Mutations in an antibody Fv modeled against a helix-turn-helix domain-containing protein from Acetobacteraceae

Target (residues written without a prefix): MMLIPTPADIECAAARQGQSIGDVCKRAGVARSTFQRWKSGETSPTISVLTKLVKALGENNETPDPNSEAA

Starting Fv (heavy chain H: and light chain L:, each numbered sequentially): VH: QVQLVQSGPEVKKPGASVKVSCKASGYTLTHYDISWVRQAPGQGLEWLGWIDPLSGETNYAQKFQGRVTMTTDTSTSTASMELRSLRSDDTAVYYCARTLSIPLSRGPGRLNGGSDPWGQGTLVTVSS VL: DIQMTQSPVSLSASVGDRVTITCRASQSVGNNLNWYQQKPGRAPKLLIYYASILKTGGPSRFSGRGSETEFSLTISSLQPEDFATYYCQQVGSSPWTFGQGTKLEIK

Structure prediction before any mutation:
Amino acid sequence: MMLIPTPADIECAAARQGQSIGDVCKRAGVARSTFQRWKSGETSPTISVLTKLVKALGENNETPDPNSEAA
Amino acid sequence: QVQLVQSGPEVKKPGASVKVSCKASGYTLTHYDISWVRQAPGQGLEWLGWIDPLSGETNYAQKFQGRVTMTTDTSTSTASMELRSLRSDDTAVYYCARTLSIPLSRGPGRLNGGSDPWGQGTLVTVSS
Amino acid sequence: DIQMTQSPVSLSASVGDRVTITCRASQSVGNNLNWYQQKPGRAPKLLIYYASILKTGGPSRFSGRGSETEFSLTISSLQPEDFATYYCQQVGSSPWTFGQGTKLEIK
């Protein structure tokens, strides 16, 4: 039994973190248009797209690590 | 960086209660759930439950239902877990851990991610 | 409750070996499975979540596979720092449950 979020579920998760879906897509390396086609019902997401979005949500470090910043 | 720092070790007698606190820094407490997990000496890991700091919703493992209460205080960025009616087999290191959870609009339940980071652990010893 | 059974319970291997640890669920958990590494005296550390997603910054020699009831964690070339106990955890159904752990010792 695989649990798959809807586009709205992803948007709500982003909003919980104070972020737009555009911000999450950027962190995930997912084109905004790929998400929009999923949301409109034109396409279904690949496992790769779902993985990238979930990873961006799960690993959102709101305070940058000083050693990881491009200085 | 994202960090969870827990309160210090506790020594309790059977029948008492203990409250372990977990202070979050480097992120906004309400953005993620907090899970509580324990590990008895030399043993594996046992999940006690999670709390959503935004809504106050909790989910407790049935084994602990009635004995555990999880709370948060967003003004201090602190999660707490209270375990009551302690027994000697409650002796363990208790951990808090930040957990991603995505409530699902279709079907029951949540899509749950892993827990990261974890607090350093709090040893609770229950002995006569 | 969903029971998670890991095998082996312990193993010894040499640096450079390929190591596979398995985890079996008593009921389907879909892809809702995590892997943790724990070194003595320390908190568990997330390695893999959603069965196959390597946490950012995790060593690429670690990979996760499987779905539903059968899962594995593979270390492609064992390093000395991989000495630890490894736990799987299902998060598909409350109560969330861990496997009993696999202790990996480096020869």
């Amino acid at each position: 039994m695989m649990l798959i979020p809807t586009p709205a579920d992803i948007e709500c998760a982003a909003a919980r973190q104070g972020q737009s879906i555009g911000d999450v897509c950027k962190r995930a390396g997912v084109a905004r248009s790929t998400f929009q086609r999923w949301k409109s019902g034109e396409t279904s997401p690949t496992i790769s797209v779902l993985t990238k979005l979930v990873k961006a949500l799960g690993e959102n470090n709101e305070t940058p690590d000083p050693n990881s910043e491009a200085a | 960086q994202v960090q969870l720092v827990q309160s210090g070790p506790e020594v309790k007698k059977p029948g008492a209660s203990v409250k372990v606190s977990c202070k979050a820094s480097g992120y906004t407490l309400t953005h993620y759930d907090i899970s509580w997990v324990r590990q008895a000496p030399g043993q594996g890991l046992e999940w006690l439950g999670w709390i959503d700091p935004l809504s106050g919703e909790t989910n407790y493992a049935q084994k602990f239902q009635g004995r555990v209460t999880m709370t948060t205080d967003t003004s201090t960025s602190t999660a707490s877990m209270e375990l009551r009616s302690l027994r000697s087999d409650d002796t363990a290191v208790y951990y808090c851990a930040r957990t991603l959870s995505i409530p699902l609009s279709r079907g029951p339940g949540r899509l749950n991610g892993g827990s990261d980071p974890w607090g350093q652990g709090t040893l609770v010893t229950v002995s006569s | 409750d969903i029971q998670m059974t890991q095998s082996p319970v312990s193993l010894s291997a040499s640096v450079g070996d390929r190591v596979t640890i398995t985890c079996r669920a008593s009921q389907s958990v879909g892809n809702n499975l995590n892997w943790y590494q724990q070194k003595p005296g320390r908190a568990p550390k997330l390695l893999i979540y959603y069965a196959s997603i390597l946490k950012t910054g995790g060593p690429s020699r670690f990979s996760g596979r499987g779905s539903e009831t059968e899962f594995s964690l593979t270390i492609s070339s064992l390093q000395p720092e991989d000495f630890a106990t490894y736990y799987c955890q299902q998060v598909g159904s409350s109560p969330w449950t861990f496997g009993q752990g696999t202790k990996l010792e480096i020869k």

All structures and effects on binding described here are computed, and none has been tested by experiment.

1. The first trial combines H:His31Glu, H:Tyr32Thr and H:Leu100Val, and the variant scores below the starting design. In CDR-H1, H:His31 packs against Arg16 and Gln17 and hydrogen-bonds to Glu62; glutamate, which shares that residue's charge, bonds to Asn60 instead. H:Tyr32 reaches Gln17, Gly58 and the backbone of Leu57 and Asn60, whereas threonine keeps only the main-chain bond to Arg16. In CDR-H3, valine retains Gly58 but gives up Leu57. The shorter side chains probably bridge these helical segments less well. The starting Fv remains the working design.

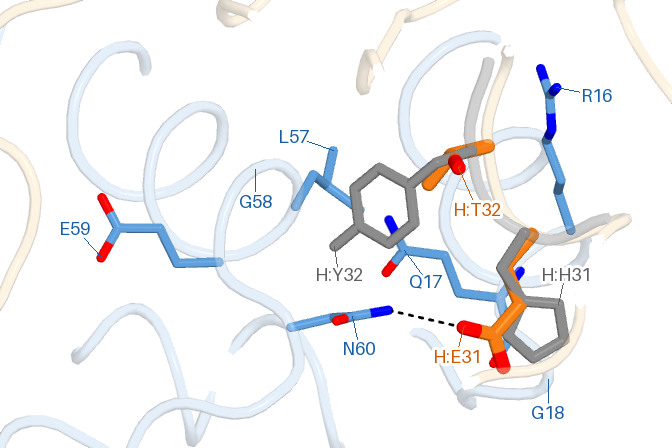
H:His31Glu and H:Tyr32Thr near Arg16, Gln17 and Leu57 to Asn60, with old side chains gray, new ones orange and target residues blue. Here and below, any dashes link polar atoms that lie close in one sampled model; the text follows the consensus of the predictions, so the two can differ.

2. With H:Gly26Val, H:Tyr27Trp and H:Arg98Gly, the predicted effect is negative. H:Tyr27 rests on Glu62, while H:Gly26 and H:Arg98 only graze the same target loop, and none of their replacements holds a steady contact. H:Thr28 and H:His31 also lose hydrogen bonds to Glu62, suggesting that the set loosens the hold of CDR-H1 on this loop.

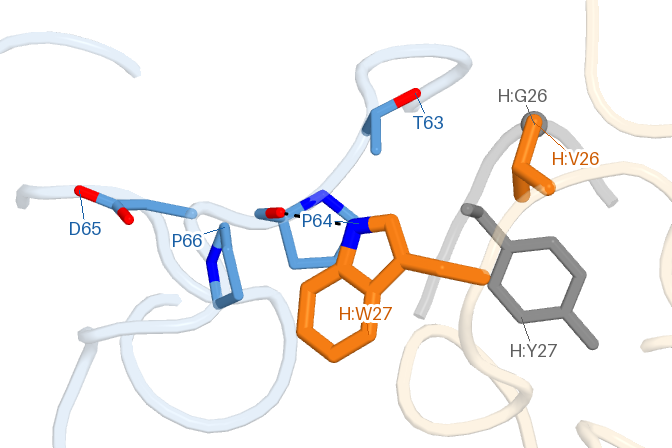
H:Tyr27Trp and H:Gly26Val near Thr63 to Pro66, with the old binder superimposed on the new pose.

3. The variant carrying H:Ile102His, L:Tyr49Trp and L:Tyr50Leu is expected to be a much weaker binder. In the working design, H:Ile102 lies against Asp9 and Ala13, L:Tyr49 packs on Lys55 and hydrogen-bonds to Glu59, and L:Tyr50 bonds to the Leu3 backbone. The mutations put a polar ring at a packing position and remove both tyrosine hydroxyls. The variant cannot be placed reliably on the target, so its contacts and the cause of the drop are uncertain.

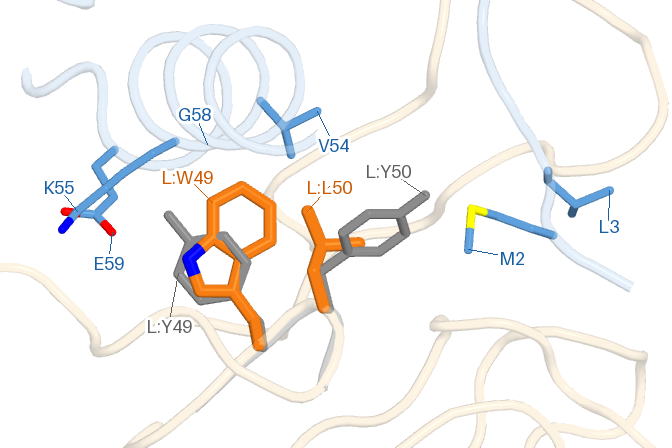
L:Tyr49Trp and L:Tyr50Leu near Leu3, Val54, Lys55 and Glu59, with the variant superimposed on the earlier pose.

4. Together, H:Ser105Asn, H:Arg106Lys and L:Asn31Ser score below the working design. H:Ser105 in CDR-H3 hydrogen-bonds to Thr6 and Asp9, whereas asparagine only brushes Asp9. Lysine loses the arginine's packing on Thr6 despite keeping its charge, and the light-chain serine loses Met2. The pose shifts, and H:Tyr32 lets go of its bond to Gln17. Even conservative substitutions can evidently upset the fit around the target's N-terminal segment.

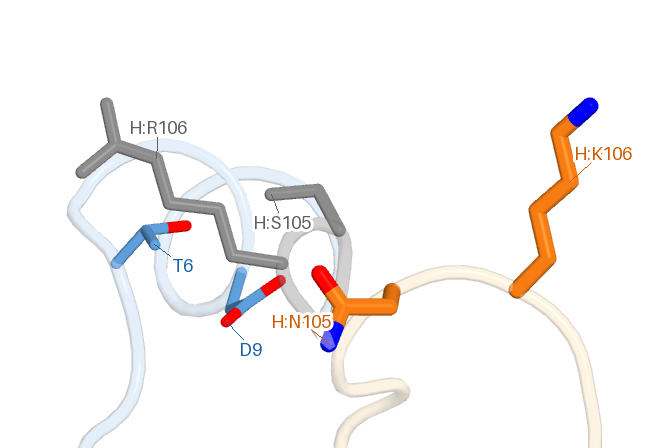
H:Ser105Asn and H:Arg106Lys beside Thr6 and Asp9.

5. The predicted effect of H:Thr28Val, H:Leu100Gln and L:Tyr50Asp is negative. Valine keeps the main-chain bond to Glu62 but has no hydroxyl for the side-chain bond. Glutamine at H:100 touches Gly58 without the leucine's contact to Leu57, and aspartate at L:50 drops the bond to Leu3 and scarcely reaches Val54. H:Tyr32 also slips from Leu57 and Gly58. Polar groups may be a poor match for this nonpolar face of the helix.

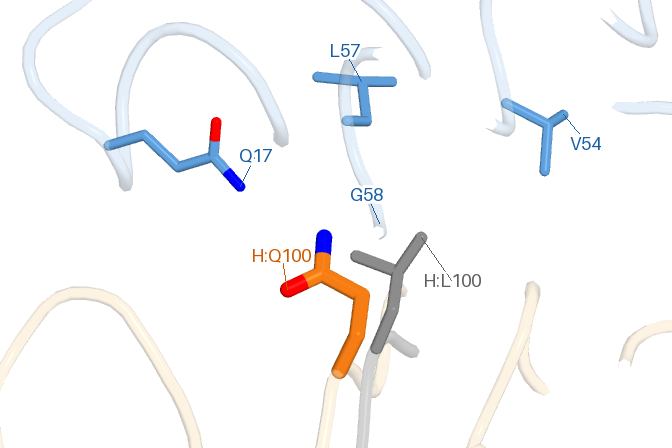
H:Leu100Gln near Gln17, Val54, Leu57 and Gly58.

6. H:His31Asn with H:Leu111Phe is expected to give a weaker binder. Phenylalanine keeps the CDR-H3 contact with Pro5 and adds Val54. Asparagine retains the main-chain bond to Arg16 and the packing on Gln17, but loses the histidine's other contacts with Arg16 and its bond to Glu62. H:Tyr27 leaves Glu62 too, and these losses plausibly outweigh the added packing.

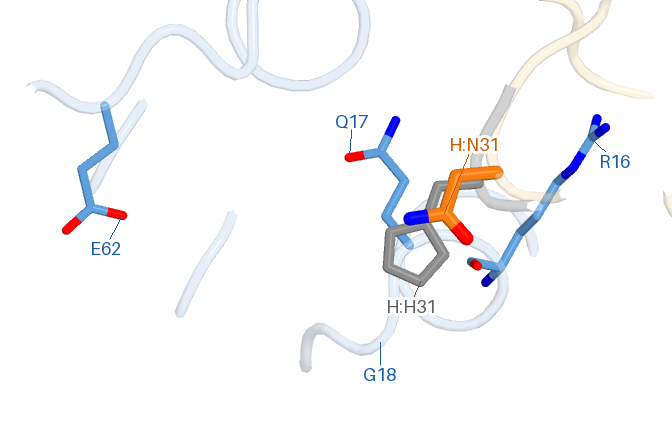
H:His31Asn near Arg16, Gln17, Gly18 and Glu62.

7. A variant with H:Thr30Gly, H:Pro103Ala and L:Gly30Ser scores above the working design. Glycine preserves the bond from H:30 to Arg16, which needs only the main chain. H:103 still just grazes Asp9, as L:30 does Met1. Elsewhere, L:Tyr50 gains packing on Val54 and H:His31 loses its bond to the Arg16 backbone. The contacts do not clearly explain the gain, although glycine and proline exchanges can alter loop shape. All three mutations are carried forward.

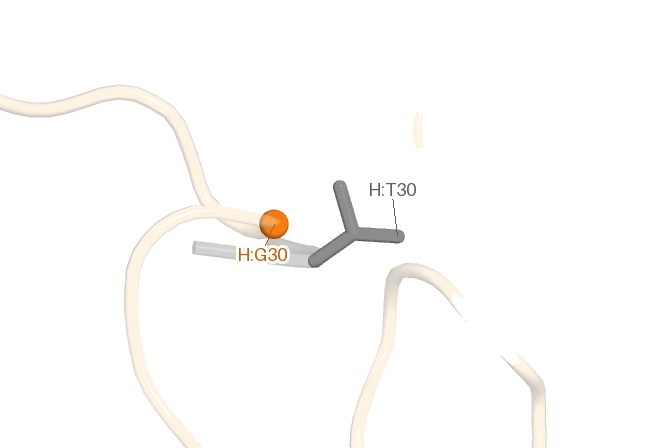
H:Thr30Gly, with no target residue close enough to be drawn.

8. For H:Asp52Thr and L:Tyr50His, the predicted effect is about neutral. Threonine gives up the CDR-H2 salt bridge to Arg16, and histidine reduces the packing on Val54 to a light touch, while H:Ser105 gains a bond to Thr6. The salt bridge seems dispensable in this combination, perhaps because H:Asp33 also pairs with Arg16. The working design is unchanged.

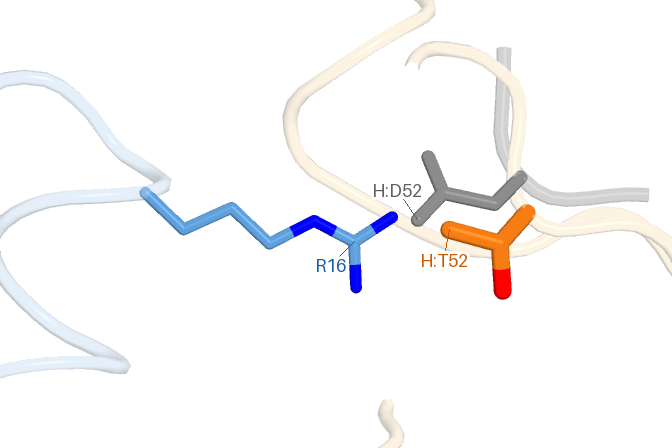
H:Asp52Thr beside Arg16.

9. Introducing H:Leu29Phe, H:His31Asn and L:Asn32Ala yields a variant that scores below the working design. H:29 has no steady target contact before or after, and L:32 loses only a marginal one with Leu3. This time asparagine at H:31 keeps the hydrogen bond to Glu62, but both it and H:Tyr27 stop packing there, and H:Tyr32 loses its bonds to Arg16 and Gln17. A disturbance of CDR-H1 as a whole is the likely cause, and either heavy-chain mutation could produce it.

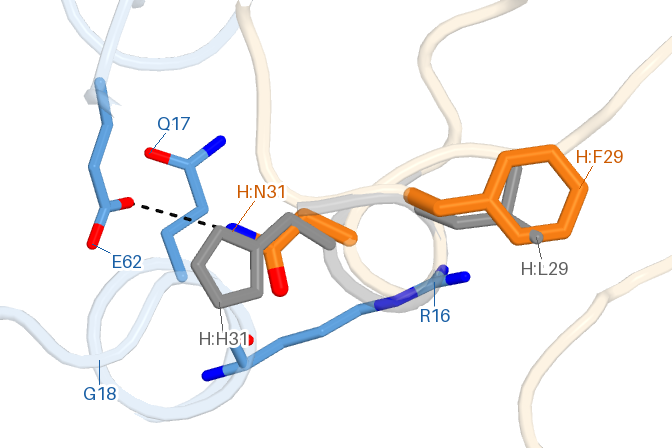
H:His31Asn and H:Leu29Phe, with Arg16, Gln17, Gly18 and Glu62.

10. The pair H:Leu54Arg and H:Leu100Phe is expected to make a stronger binder. Phenylalanine covers Leu57 and Gly58, as leucine does, but with a broader nonpolar face. Valine and glutamine both lost Leu57 in earlier variants, so the site appears to suit a large hydrophobic group. In CDR-H2, H:Leu54 has no steady contact, whereas arginine packs against Arg16 despite their like charges, which the binder's aspartates around Arg16 may offset. The individual contributions cannot be separated, and both mutations enter the working design.

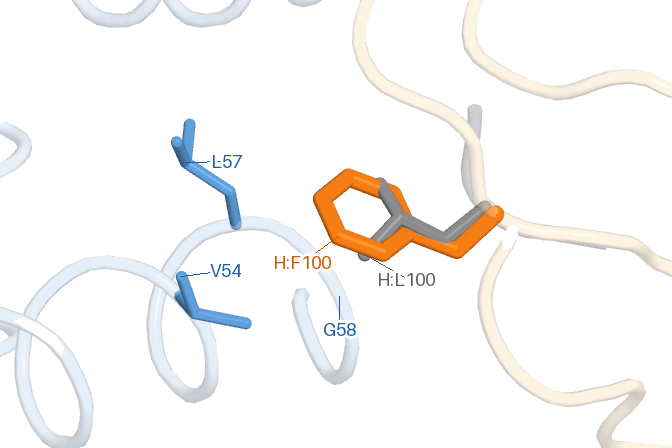
H:Leu100Phe near Val54, Leu57 and Gly58.

11. The predicted effect of H:Ile102Leu, H:Gly114Phe and L:Asn32Leu is positive. Phenylalanine at H:114 packs on Gly58, where the binder's glycine made no steady contact, and H:Tyr32 gains packing on Gln17. Leucine at H:102 keeps Ala13 but releases Pro5 and Asp9, and L:32 loses its faint contact with Leu3. Because Gly58 has no side chain, it leaves room for a ring to lie close to the helix, which is a plausible though unisolated source of the gain. All three are retained.

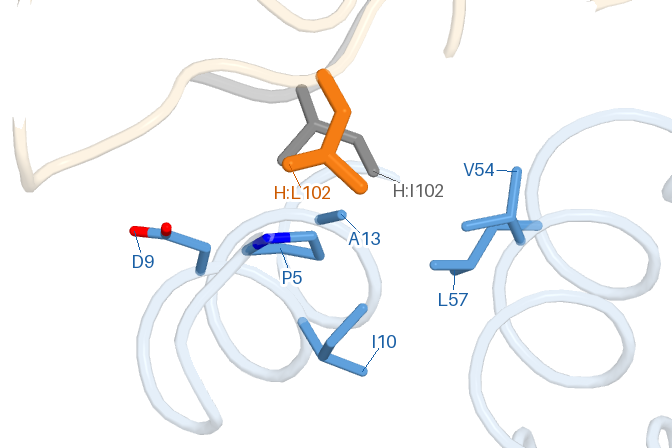
H:Ile102Leu near Pro5, Asp9, Ile10, Ala13, Val54 and Leu57.

12. With H:His31Arg and L:Ser94Thr, the Fv is expected to be a weaker binder. L:94 makes no steady target contact in either form. Arginine at H:31 adds a bond to the Gln17 backbone but abandons the histidine's packing on Arg16 and its contacts with Glu62. H:Tyr27 and H:Thr28 lose contacts with Glu62 as well, and H:Tyr32 stops packing on Gln17. A positive charge might seem suited to Glu62, yet the long side chain apparently fits worse than the compact ring.

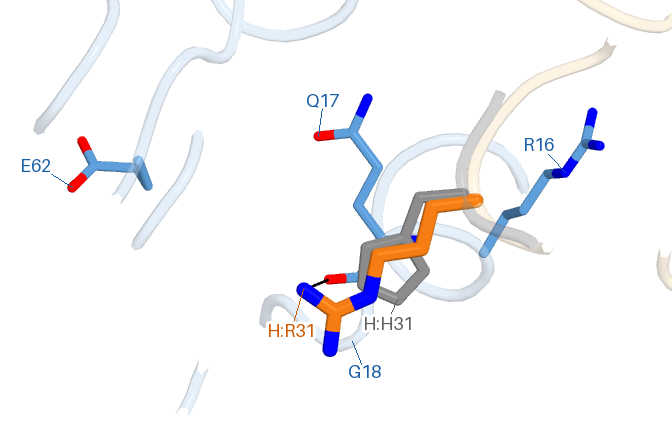
H:His31Arg near Arg16, Gln17, Gly18 and Glu62.

13. The combination of H:His31Arg, H:Arg106Ser and L:Ser93Pro scores below the working design. Arginine at H:31 again trades Glu62 for the Gln17 backbone, and serine at H:106 no longer reaches Thr6. L:93 stays clear of the target, although L:Asn31 picks up Met2. The losses at the two heavy-chain loops probably dominate.

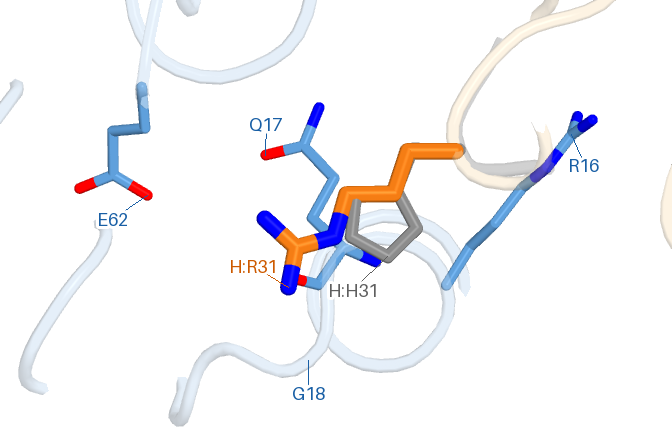
H:His31Arg with the surrounding Arg16, Gln17, Gly18 and Glu62.

14. When H:His31Arg and H:Arg106Ser are joined by H:Gly113Arg, the predicted effect is negative. The contacts of H:31 with Glu62 and of H:106 with Thr6 disappear again, though H:Arg31 now also touches Pro64. H:113 has no steady contact with either side chain, but its neighbor H:Asn112 packs on Val54, while L:Tyr50 moves from Val54 to the Leu3 backbone. H:Tyr32 loses its packing on Gln17 and its bond to Asn60.

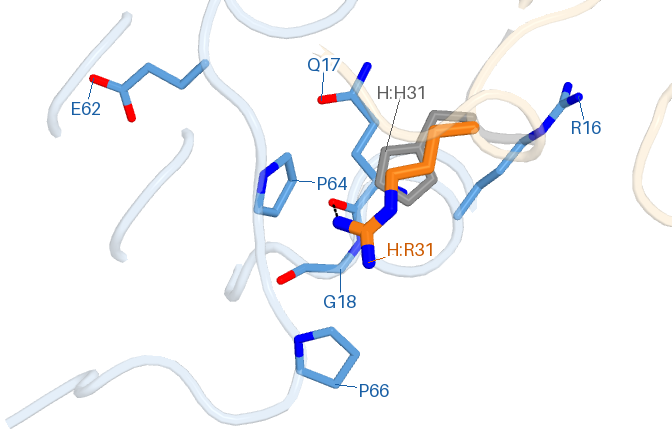
H:His31Arg near Arg16, Gln17, Glu62, Pro64 and Pro66.

15. On their own, H:His31Arg and H:Arg106Ser score far below the working design. The same contacts with Glu62 and Thr6 are lost, along with the packing of H:Tyr32 on Gln17, while H:Leu111 gains Pro5. Comparison with trials 13 and 14 suggests that L:Ser93Pro and H:Gly113Arg each soften the penalty. Neither position steadily touches the target, and the contacts do not account for the difference in size.

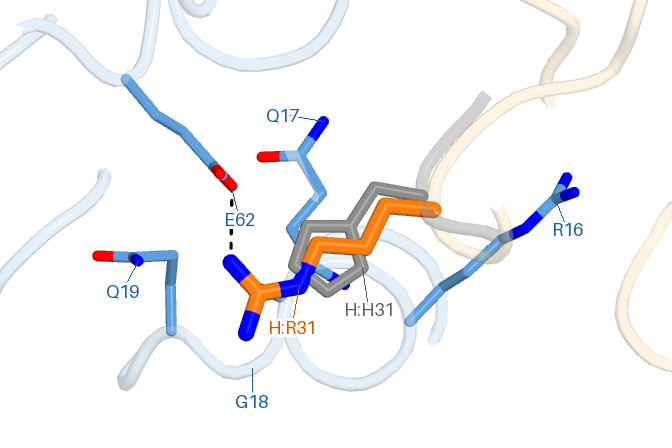
H:His31Arg near Arg16 to Gln19 and Glu62.

16. H:Gly30Asp with H:Arg110Pro scores about level with the working design. Aspartate keeps the main-chain bond to Arg16 without forming a salt bridge, and proline skims Leu3 just as arginine does. L:Ser30 loses a bond to the Met1 backbone. Neither mutated side chain engages the target much, which may explain the tolerance, and the pair is not adopted.

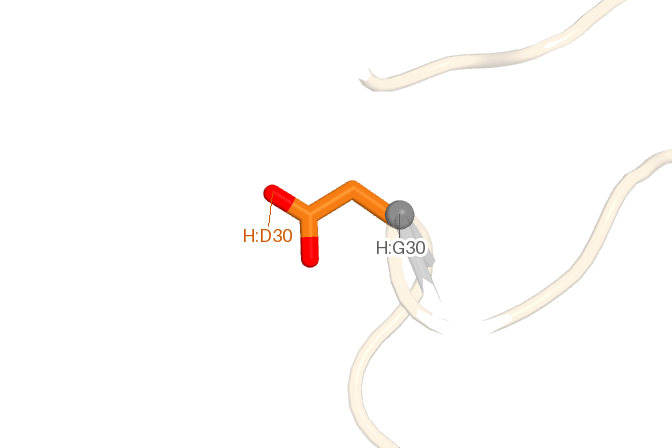
H:Gly30Asp, with no target residue near enough to be shown.

The best design overall is that of trial 11, which has a confidently modeled interface and is expected to be a much stronger binder than the starting Fv. It carries H:Thr30Gly, H:Leu54Arg, H:Leu100Phe, H:Ile102Leu, H:Pro103Ala, H:Gly114Phe, L:Gly30Ser and L:Asn32Leu.

Final sequence: VH: QVQLVQSGPEVKKPGASVKVSCKASGYTLGHYDISWVRQAPGQGLEWLGWIDPRSGETNYAQKFQGRVTMTTDTSTSTASMELRSLRSDDTAVYYCARTFSLALSRGPGRLNGFSDPWGQGTLVTVSS VL: DIQMTQSPVSLSASVGDRVTITCRASQSVSNLLNWYQQKPGRAPKLLIYYASILKTGGPSRFSGRGSETEFSLTISSLQPEDFATYYCQQVGSSPWTFGQGTKLEIK

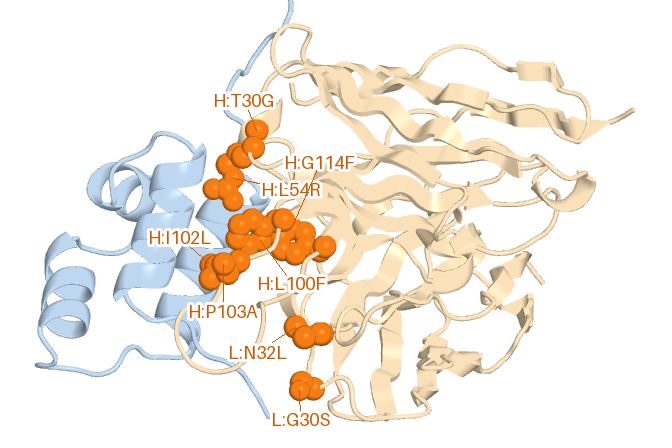
The final complex, with the target pale blue, the binder pale orange and side chains that differ from the start as orange spheres.

For this target, the predictions favor large nonpolar side chains over Leu57 and Gly58, supplied by H:Phe100 and H:Phe114, and an aliphatic residue at H:102 against Ala13. They favor keeping H:His31 and H:Tyr32, which link Arg16 and Gln17 to the segment from Leu57 to Glu62, with H:Tyr27 supporting Glu62. Arg16 pairs with H:Asp33 and H:Asp52, although the latter appears replaceable, and it accepts packing from H:Arg54. H:30 bonds through its main chain and tolerates different side chains.

At Thr6 and Asp9, the models prefer the small hydroxyl of H:Ser105 beside the long side chain of H:Arg106. On the light chain, they retain L:Tyr49 and L:Thr56 as hydrogen-bonding partners for Glu59, and an aromatic ring at L:50 near Val54. They disfavor variants that replace H:His31 or H:Arg106, shorten H:Tyr32, put a smaller or polar residue at H:100, or otherwise pull CDR-H1 away from Glu62. Because the mutations were made in groups, these preferences for individual positions remain inferences.